Our target is a DUF4224 domain-containing protein from Xanthomonadaceae.

Target sequence: MSTFTLTQTEVEELTGTPRAKLQLAWMVQYGIPAVMGRDGKVKVLRAAVEAKMMPGKGRVASGKTGPDLSQLKKAS

Starting nanobody, numbered sequentially rather than by an antibody scheme: EVQLVESGGGLVQPGRSLTLSCAASGFTSSKIIMGWYRQAPGKQRELVAVILSSVTGYADSVKGRFTISRDNAKNSIYLQMNSLRPEDTALYYCAARSLGSDFPYWGQGTQVTVSS

Modelled complex:
């Protein structure tokens, strides 16, 4: 089951480092809202990462039109 | 140039399994967001599954049946589709984007047909 925030394993694998300060800097670099928790661990909402994973405007890699894809809503 | 090559679509019976593949090339970033979308006739394109590193997301309609995975060495993703249903019938599109970019790329799609 998905958690509200990313697990520590997910954060380590996403950022490539176990060090919390470097993990936070990585999130800032890619514009992902994150905070340092009282336990010294980076907290990031799963939804914030998922929002970065959603397609925006784009293009079809093989010459197909892409603009219609950028107007799709999330699956209901 | 960016290329996305989908494969693995086909006609299968309900309850069976199918694996889709998508290979990406031409990206300059080592962090690539990839995923699968599908569009059935007369319906809007919907998210199926998405992956960035080990973080995955799934549409509710496929949770527990579909699994997205990634082979970093081949820069490829896979969609393992188990317990297929007729409502999974759709054109499945690979999508990919460099993290830090607003510009996703889309493949041409591969057809999956689940025939009762």
């Amino acid at each position: 089951m998905s958690t509200f925030t990313l697990t520590q394993t997910e954060v380590e694998e996403l950022t490539g480092t176990p060090r919390a300060k470097l993990q936070l800097a990585w999130m800032v670099q890619y514009g992902i809202p994150a905070v340092m928790g009282r336990d010294g661990k980076v907290k990031v909402l799963r939804a914030a990462v998922e929002a970065k994973m959603m397609p925006g405007k784009g293009r079809v890699a093989s010459g197909k039109t892409g603009p219609d894809l950028s107007q799709l809503k999330k699956a209901s | 140039e960016v290329q996305l090559v989908e494969s693995g679509g086909g006609l299968v019976q309900p309850g069976r399994s199918l694996t889709l593949s998508c290979a990406a090339s031409g990206f300059t970033s080592s962090k690539i967001i990839m995923g699968w979308y599908r569009q059935a006739p007369g319906k809007q394109r919907e998210l199926v599954a998405v992956i960035l590193s080990s973080v995955t997301g799934y549409a509710d309609s496929v949770k527990g049946r579909f699994t997205i995975s990634r082979d970093n060495a081949k820069n490829s993703i896979y969609l393992q589709m188990n317990s297929l249903r007729p409502e999974d019938t759709a054109l499945y599109y690979c999508a990919a984007r460099s993290l830090g970019s607003d510009f996703p790329y889309w493949g041409q799609g591969t057809q999956v047909t689940v025939s009762s």

All the structures and effects we discuss come from computation, and none from experiment.

## Trial 1: P104L

We begin in the binder's CDR3 with P104L, which is predicted to make no real difference. The proline only grazes target R59, and the leucine only grazes target P55, V60 and A61. As the pose shifts, binder V55 picks up target M53 while binder R45 loses target L69. We keep the starting design as the running best.

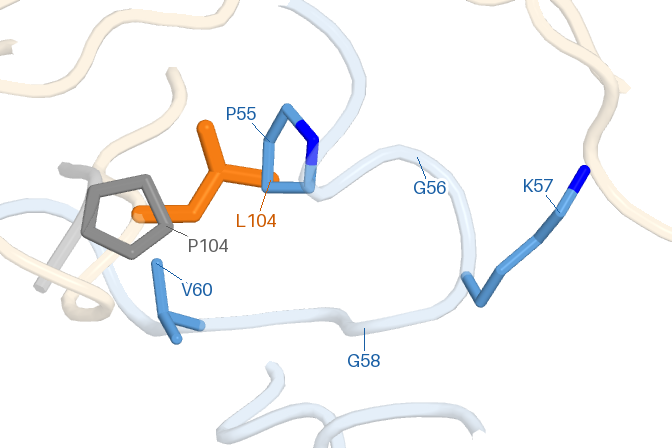
P104L, with the old side chain in gray, the new one in orange, and target residues including P55 and V60 in blue. Only one of the repeated predictions is pictured each time, with dashes for its possible hydrogen bonds; the discussion ignores those that don't recur across predictions.

## Trial 2: S53P and P104D

Now take S53P and P104D together. The pair is predicted to be very harmful. Binder S53, in CDR2, hydrogen-bonds to the backbone of target E13 and rests against L14, whereas P104 is hardly in contact. The variant cannot be placed reliably on the target. Proline cannot donate a hydrogen bond, so we might suspect S53P, but we cannot separate the two replacements.

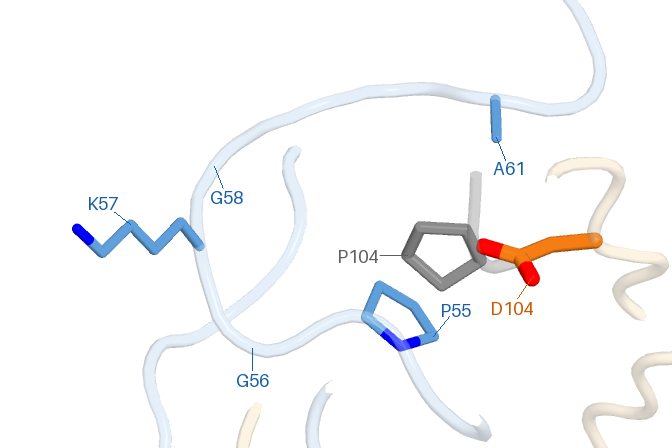
The P104D replacement beside target P55, G56, K57, G58 and A61.

## Trial 3: I33F and L52F

Combining I33F in CDR1 with L52F in CDR2 is predicted to do severe harm. Both original side chains lie against target M53, and binder L52 also meets target L14. With the phenylalanines, no dependable complex emerges. They are still hydrophobic, so the trouble may be the bulk of one ring or both.

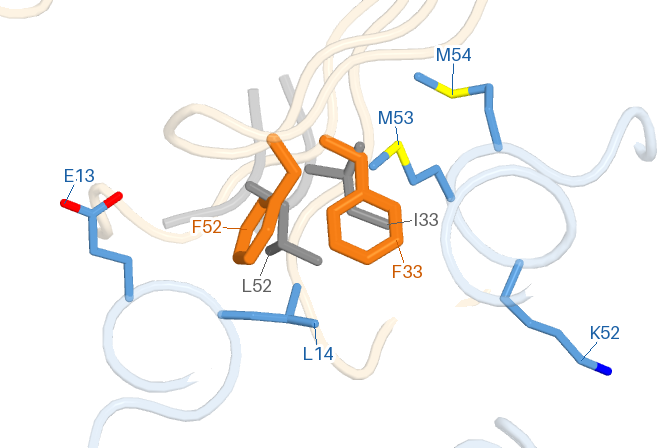
I33F and L52F with target E13, L14, K52, M53 and M54.

## Trial 4: G57Y

Next comes G57Y in CDR2, and it is predicted to be helpful. Glycine, with no side chain, scarcely reaches target E50. Tyrosine lies against both E50, on a helix, and M54, in the loop beyond it. The pose also adjusts, bringing binder V55 onto target M53 and taking binder W106 off target L69. The ring probably helps by covering surface that glycine leaves open, and this design becomes the running best.

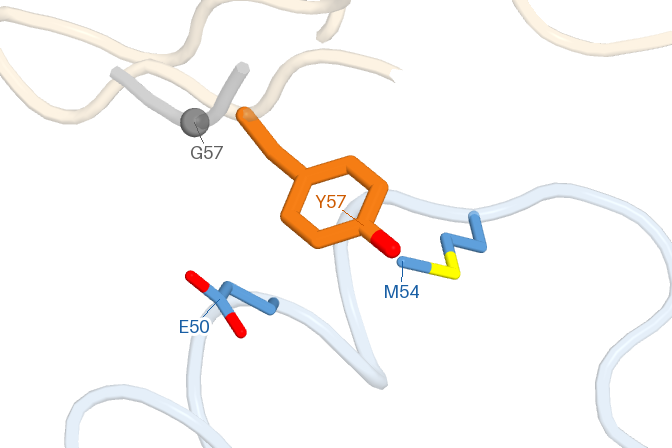
G57Y alongside target E50 and M54.

## Trial 5: V50W

What about V50W, also in CDR2? The prediction is that it is harmful. Valine sits against target M53, and tryptophan extends that contact to target V49 and E50. Binder Y37 also gains packing and a backbone hydrogen bond at target M53, and binder L4 reaches target A61. But binder L52 and V55 lose M53, and Y57 loses target M54. The large ring seems to displace packing that is worth more than what it adds, so valine stays.

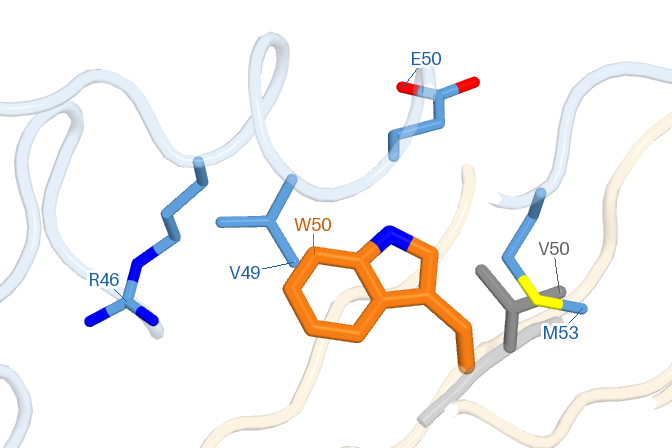
V50W with target R46, V49, E50 and M53.

## Trial 6: V55I

The CDR2 replacement V55I is predicted to be helpful. The pose moves, yet isoleucine has the same target partners as valine: L6, V49 and M53. The contacts alone therefore don't explain the gain, though an extra carbon may fill this hydrophobic patch more snugly. Our running best now carries G57Y and V55I.

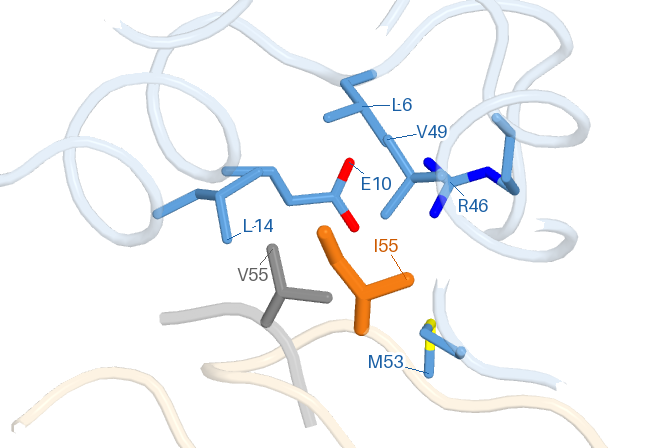
V55I among target residues including L6, V49 and M53.

## Trial 7: F103Y

Back in CDR3, F103Y is predicted to be harmless, with no gain either. The pose shifts, but neither ring keeps a steady contact with the target. The added hydroxyl apparently finds no lasting partner, and we keep phenylalanine.

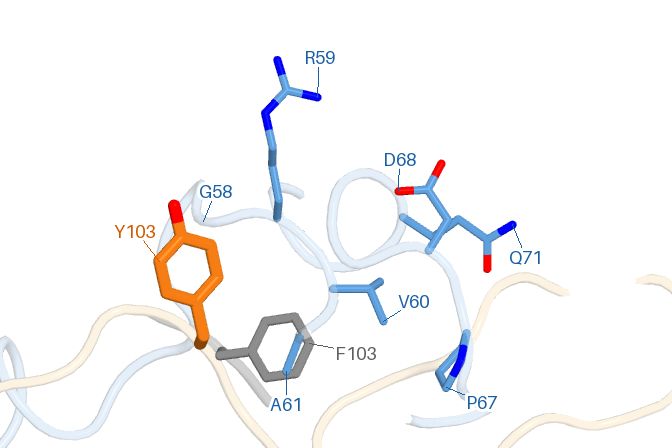
F103Y with target residues including R59, V60, A61 and Q71.

## Trial 8: R97H

Consider R97H in the same loop, which is predicted to be highly harmful. Arginine hydrogen-bonds to the target backbone at K52 and M54, where a helix gives way to a loop. Histidine instead leans on target P55, while binder Y93 gains target P67. Backbone carbonyls at the end of a helix make good partners for arginine, and histidine is probably too short to reach them.

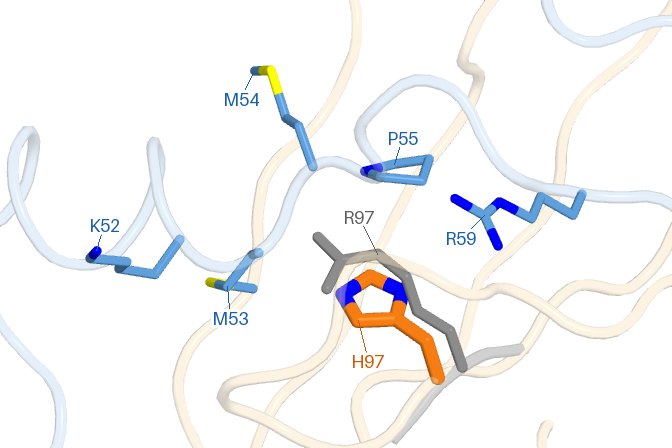
R97H beside target K52, M53, M54, P55 and R59.

## Trial 9: F103K

With F103K, the predicted effect is neutral. Although the pose changes, lysine has no more of a lasting target contact than phenylalanine does. That is presumably why we can trade a ring for a positive charge here, and the running best is unchanged.

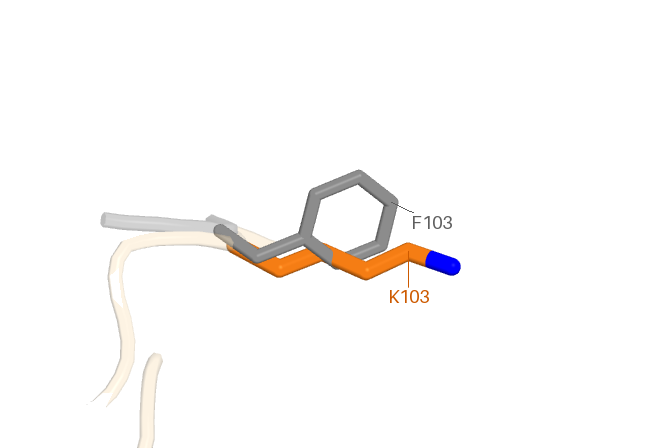
F103K, with the old binder laid onto the new pose and no target residue close enough to draw.

## Trial 10: Y57G and P104N

Here we pair Y57G with P104N, a combination predicted to be harmful. Binder Y57 gives up its packing against target E50 and M54, leaving a glycine that just brushes M53. Binder position 104 swaps a faint touch on target Q71 for one on P55. Given trial 4, the missing tyrosine is the likelier cause, although P104N is not tested alone. Neither replacement goes forward.

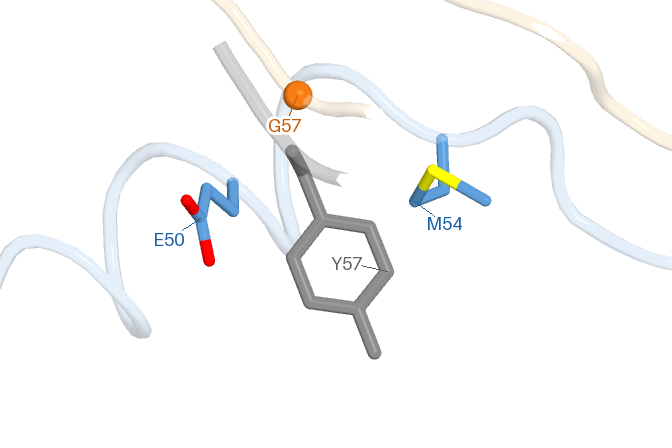
The Y57G replacement next to target E50 and M54.

## Trial 11: S101D

S101D puts a negative charge into CDR3 and is predicted to leave things about where they are. The pose shifts, but neither serine nor aspartate engages the target consistently, so the charge seems to have little to attract or repel. We stay with serine.

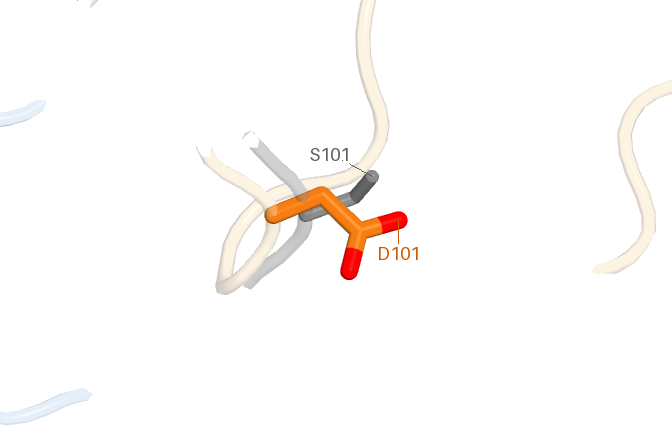
S101D, with no target residue near enough to be shown.

## Trial 12: L52Y

Turning to CDR2, we have L52Y, predicted to be very harmful. Leucine contacts target L14 and M53, and tyrosine keeps both while adding W26. In the shifted pose, binder L99 gains target K52, and binder K31 loses its hydrogen bond to the backbone of target E13. These changes hardly account for so large a drop. Perhaps a bulky ring with a polar tip fits poorly where leucine sits.

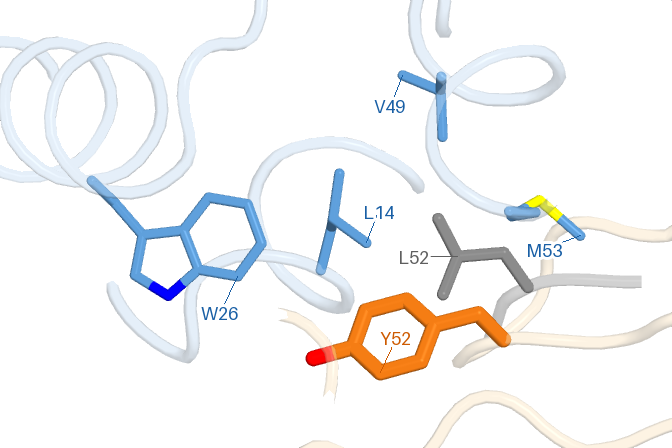
L52Y among target L14, W26, V49 and M53.

## Trial 13: L99R

For L99R in CDR3, the prediction is severe harm. Leucine rests against target W26 and Y30, aromatic residues about a helical turn apart. With arginine, we get no trustworthy arrangement of the complex. A reasonable reading is that this patch suits a compact hydrophobic side chain much better than a long, charged one.

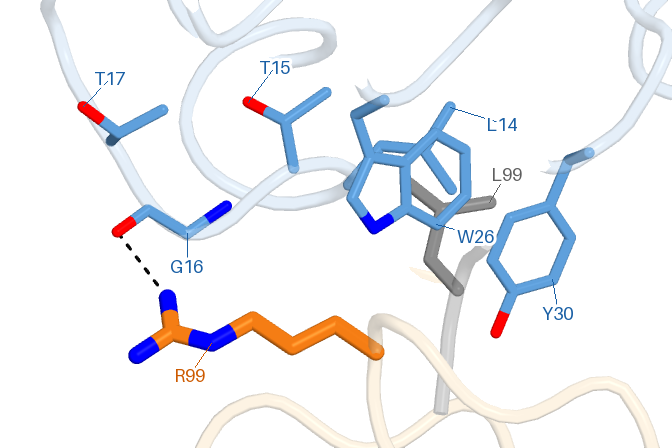
L99R, with the old binder laid onto the new pose, near target residues including L14, W26 and Y30.

## Trial 14: K31N and P104M

Now we combine K31N in CDR1 with P104M in CDR3. Together they are predicted to be helpful. Binder K31 hydrogen-bonds to the backbone of target E13 and L14, whereas asparagine lies against target W26 and hydrogen-bonds to Y30. Binder P104 only skims target Q71, whereas methionine settles against target P55. As the pose adjusts, binder R97 adds a hydrogen bond to the backbone of target M53.

A short amide may suit the edge of the aromatic patch, and a flexible hydrophobic chain may suit the target's proline ring. We cannot say which replacement earns the gain, and both enter the running best.

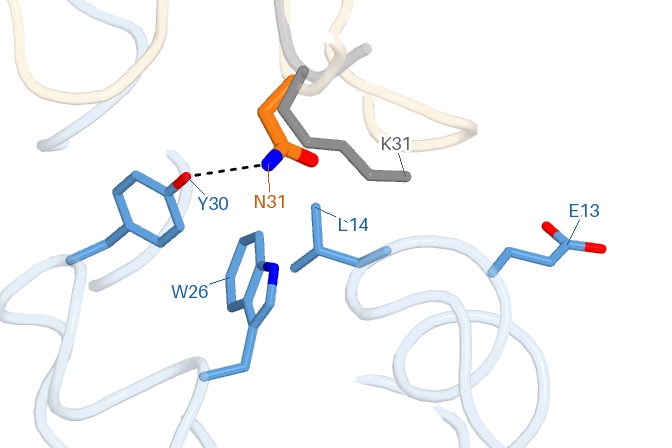
The K31N replacement with target E13, L14, W26 and Y30.

## Trial 15: R97W

On that background, R97W is predicted to be strongly harmful. Arginine's hydrogen bonds to the backbone of target K52, M53 and M54 give way to tryptophan packing against M54 and P55, and binder L99 gains target K52. As with histidine, ring contacts appear to be a poor substitute for those bonds.

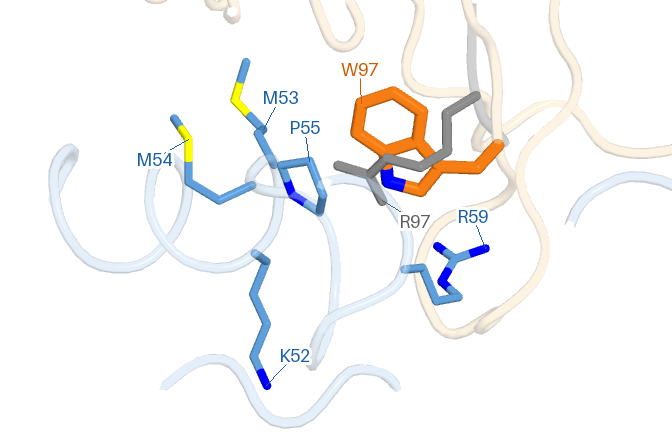
R97W alongside target K52, M53, M54, P55 and R59.

## Trial 16: L52N

What does L52N do? It is predicted to be very harmful. Leucine bridges target L14 and M53, but with asparagine the binder has no reliable placement. Asparagine is close to leucine in size, yet polar. Taken with the tyrosine result, this suggests that the site needs both a modest size and a hydrophobic surface.

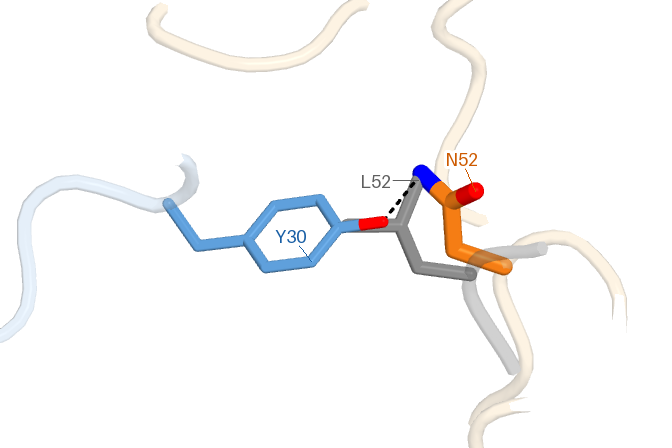
L52N, with the old binder laid onto the new pose and target Y30 drawn.

## Trial 17: S101A

S101A is predicted to be harmless but no improvement. The pose moves, and alanine, like serine, forms no persistent target contact. With aspartate also tolerated, this side chain seems to matter little, and the running best stands.

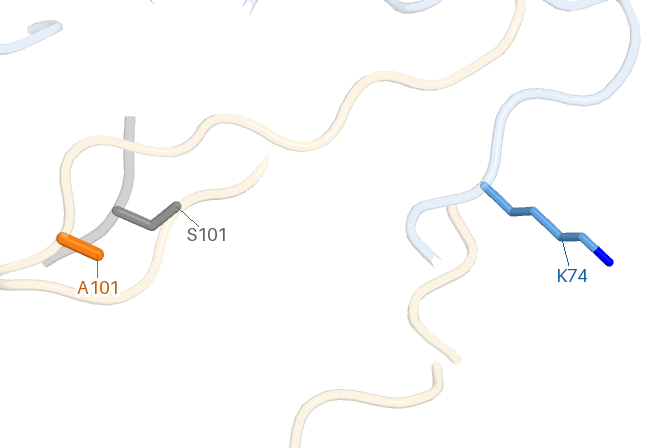
S101A shown with target K74.

## Trial 18: I33D

In CDR1, I33D is predicted to be highly harmful. Isoleucine lies against target M53. Aspartate instead touches target M54 and hydrogen-bonds to its backbone, while binder Y57 loses M54 in the shifted pose. The new bond probably cannot repay the lost hydrophobic packing and the cost of putting a charge among methionines. We keep isoleucine.

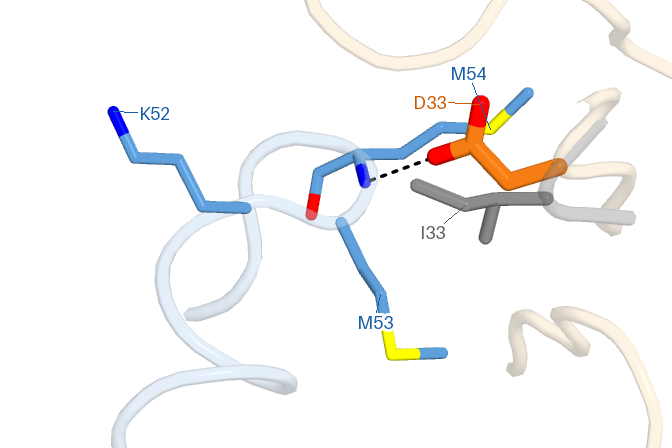
I33D beside target K52, M53 and M54.

## The overall best

That leaves the design from trial 14 as the overall best. It carries K31N, V55I, G57Y and P104M, is predicted to be far better than the start, and has a confidently modelled interface.

Its sequence is: EVQLVESGGGLVQPGRSLTLSCAASGFTSSNIIMGWYRQAPGKQRELVAVILSSITYYADSVKGRFTISRDNAKNSIYLQMNSLRPEDTALYYCAARSLGSDFMYWGQGTQVTVSS

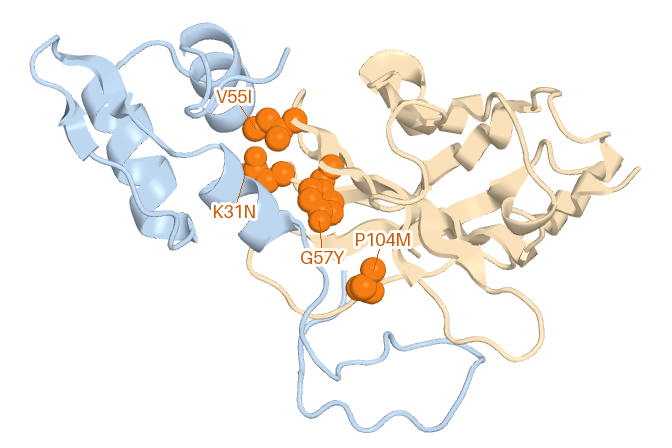
The whole final complex, with the target in pale blue, the binder in pale orange, and side chains that differ from the start as orange spheres.

So what does this target want from a binder? The predictions favor a hydrophobic core around target M53, built from binder I33, V50, L52 and I55 and extending to target L6, L14 and V49. Medium-sized aliphatic side chains suit it, with isoleucine preferred to valine at binder position 55. Beside that core, they favor tyrosine at binder position 57, covering target E50 and M54, and leucine at 99, against target W26 and Y30.

Among polar contacts, the clearest preference is for arginine at binder position 97, bonding to the target backbone from K52 to M54. Binder N31, at target W26 and Y30, and M104, which joins binder Y37 on target P55, are favored as a pair. Binder S53 and S54 meet target L14 and E13 respectively, though neither is tested alone. Binder positions 101 and 103 tolerate the replacements tried, but F103 does touch target S62 in the final design, so that freedom may not carry over.

The predictions argue against crowding the core with aromatic rings, putting polar or charged side chains at binder positions 33, 52 or 99, and trading the hydrogen bonds of R97 for ring packing. When a replacement offers you a new contact, check what it displaces.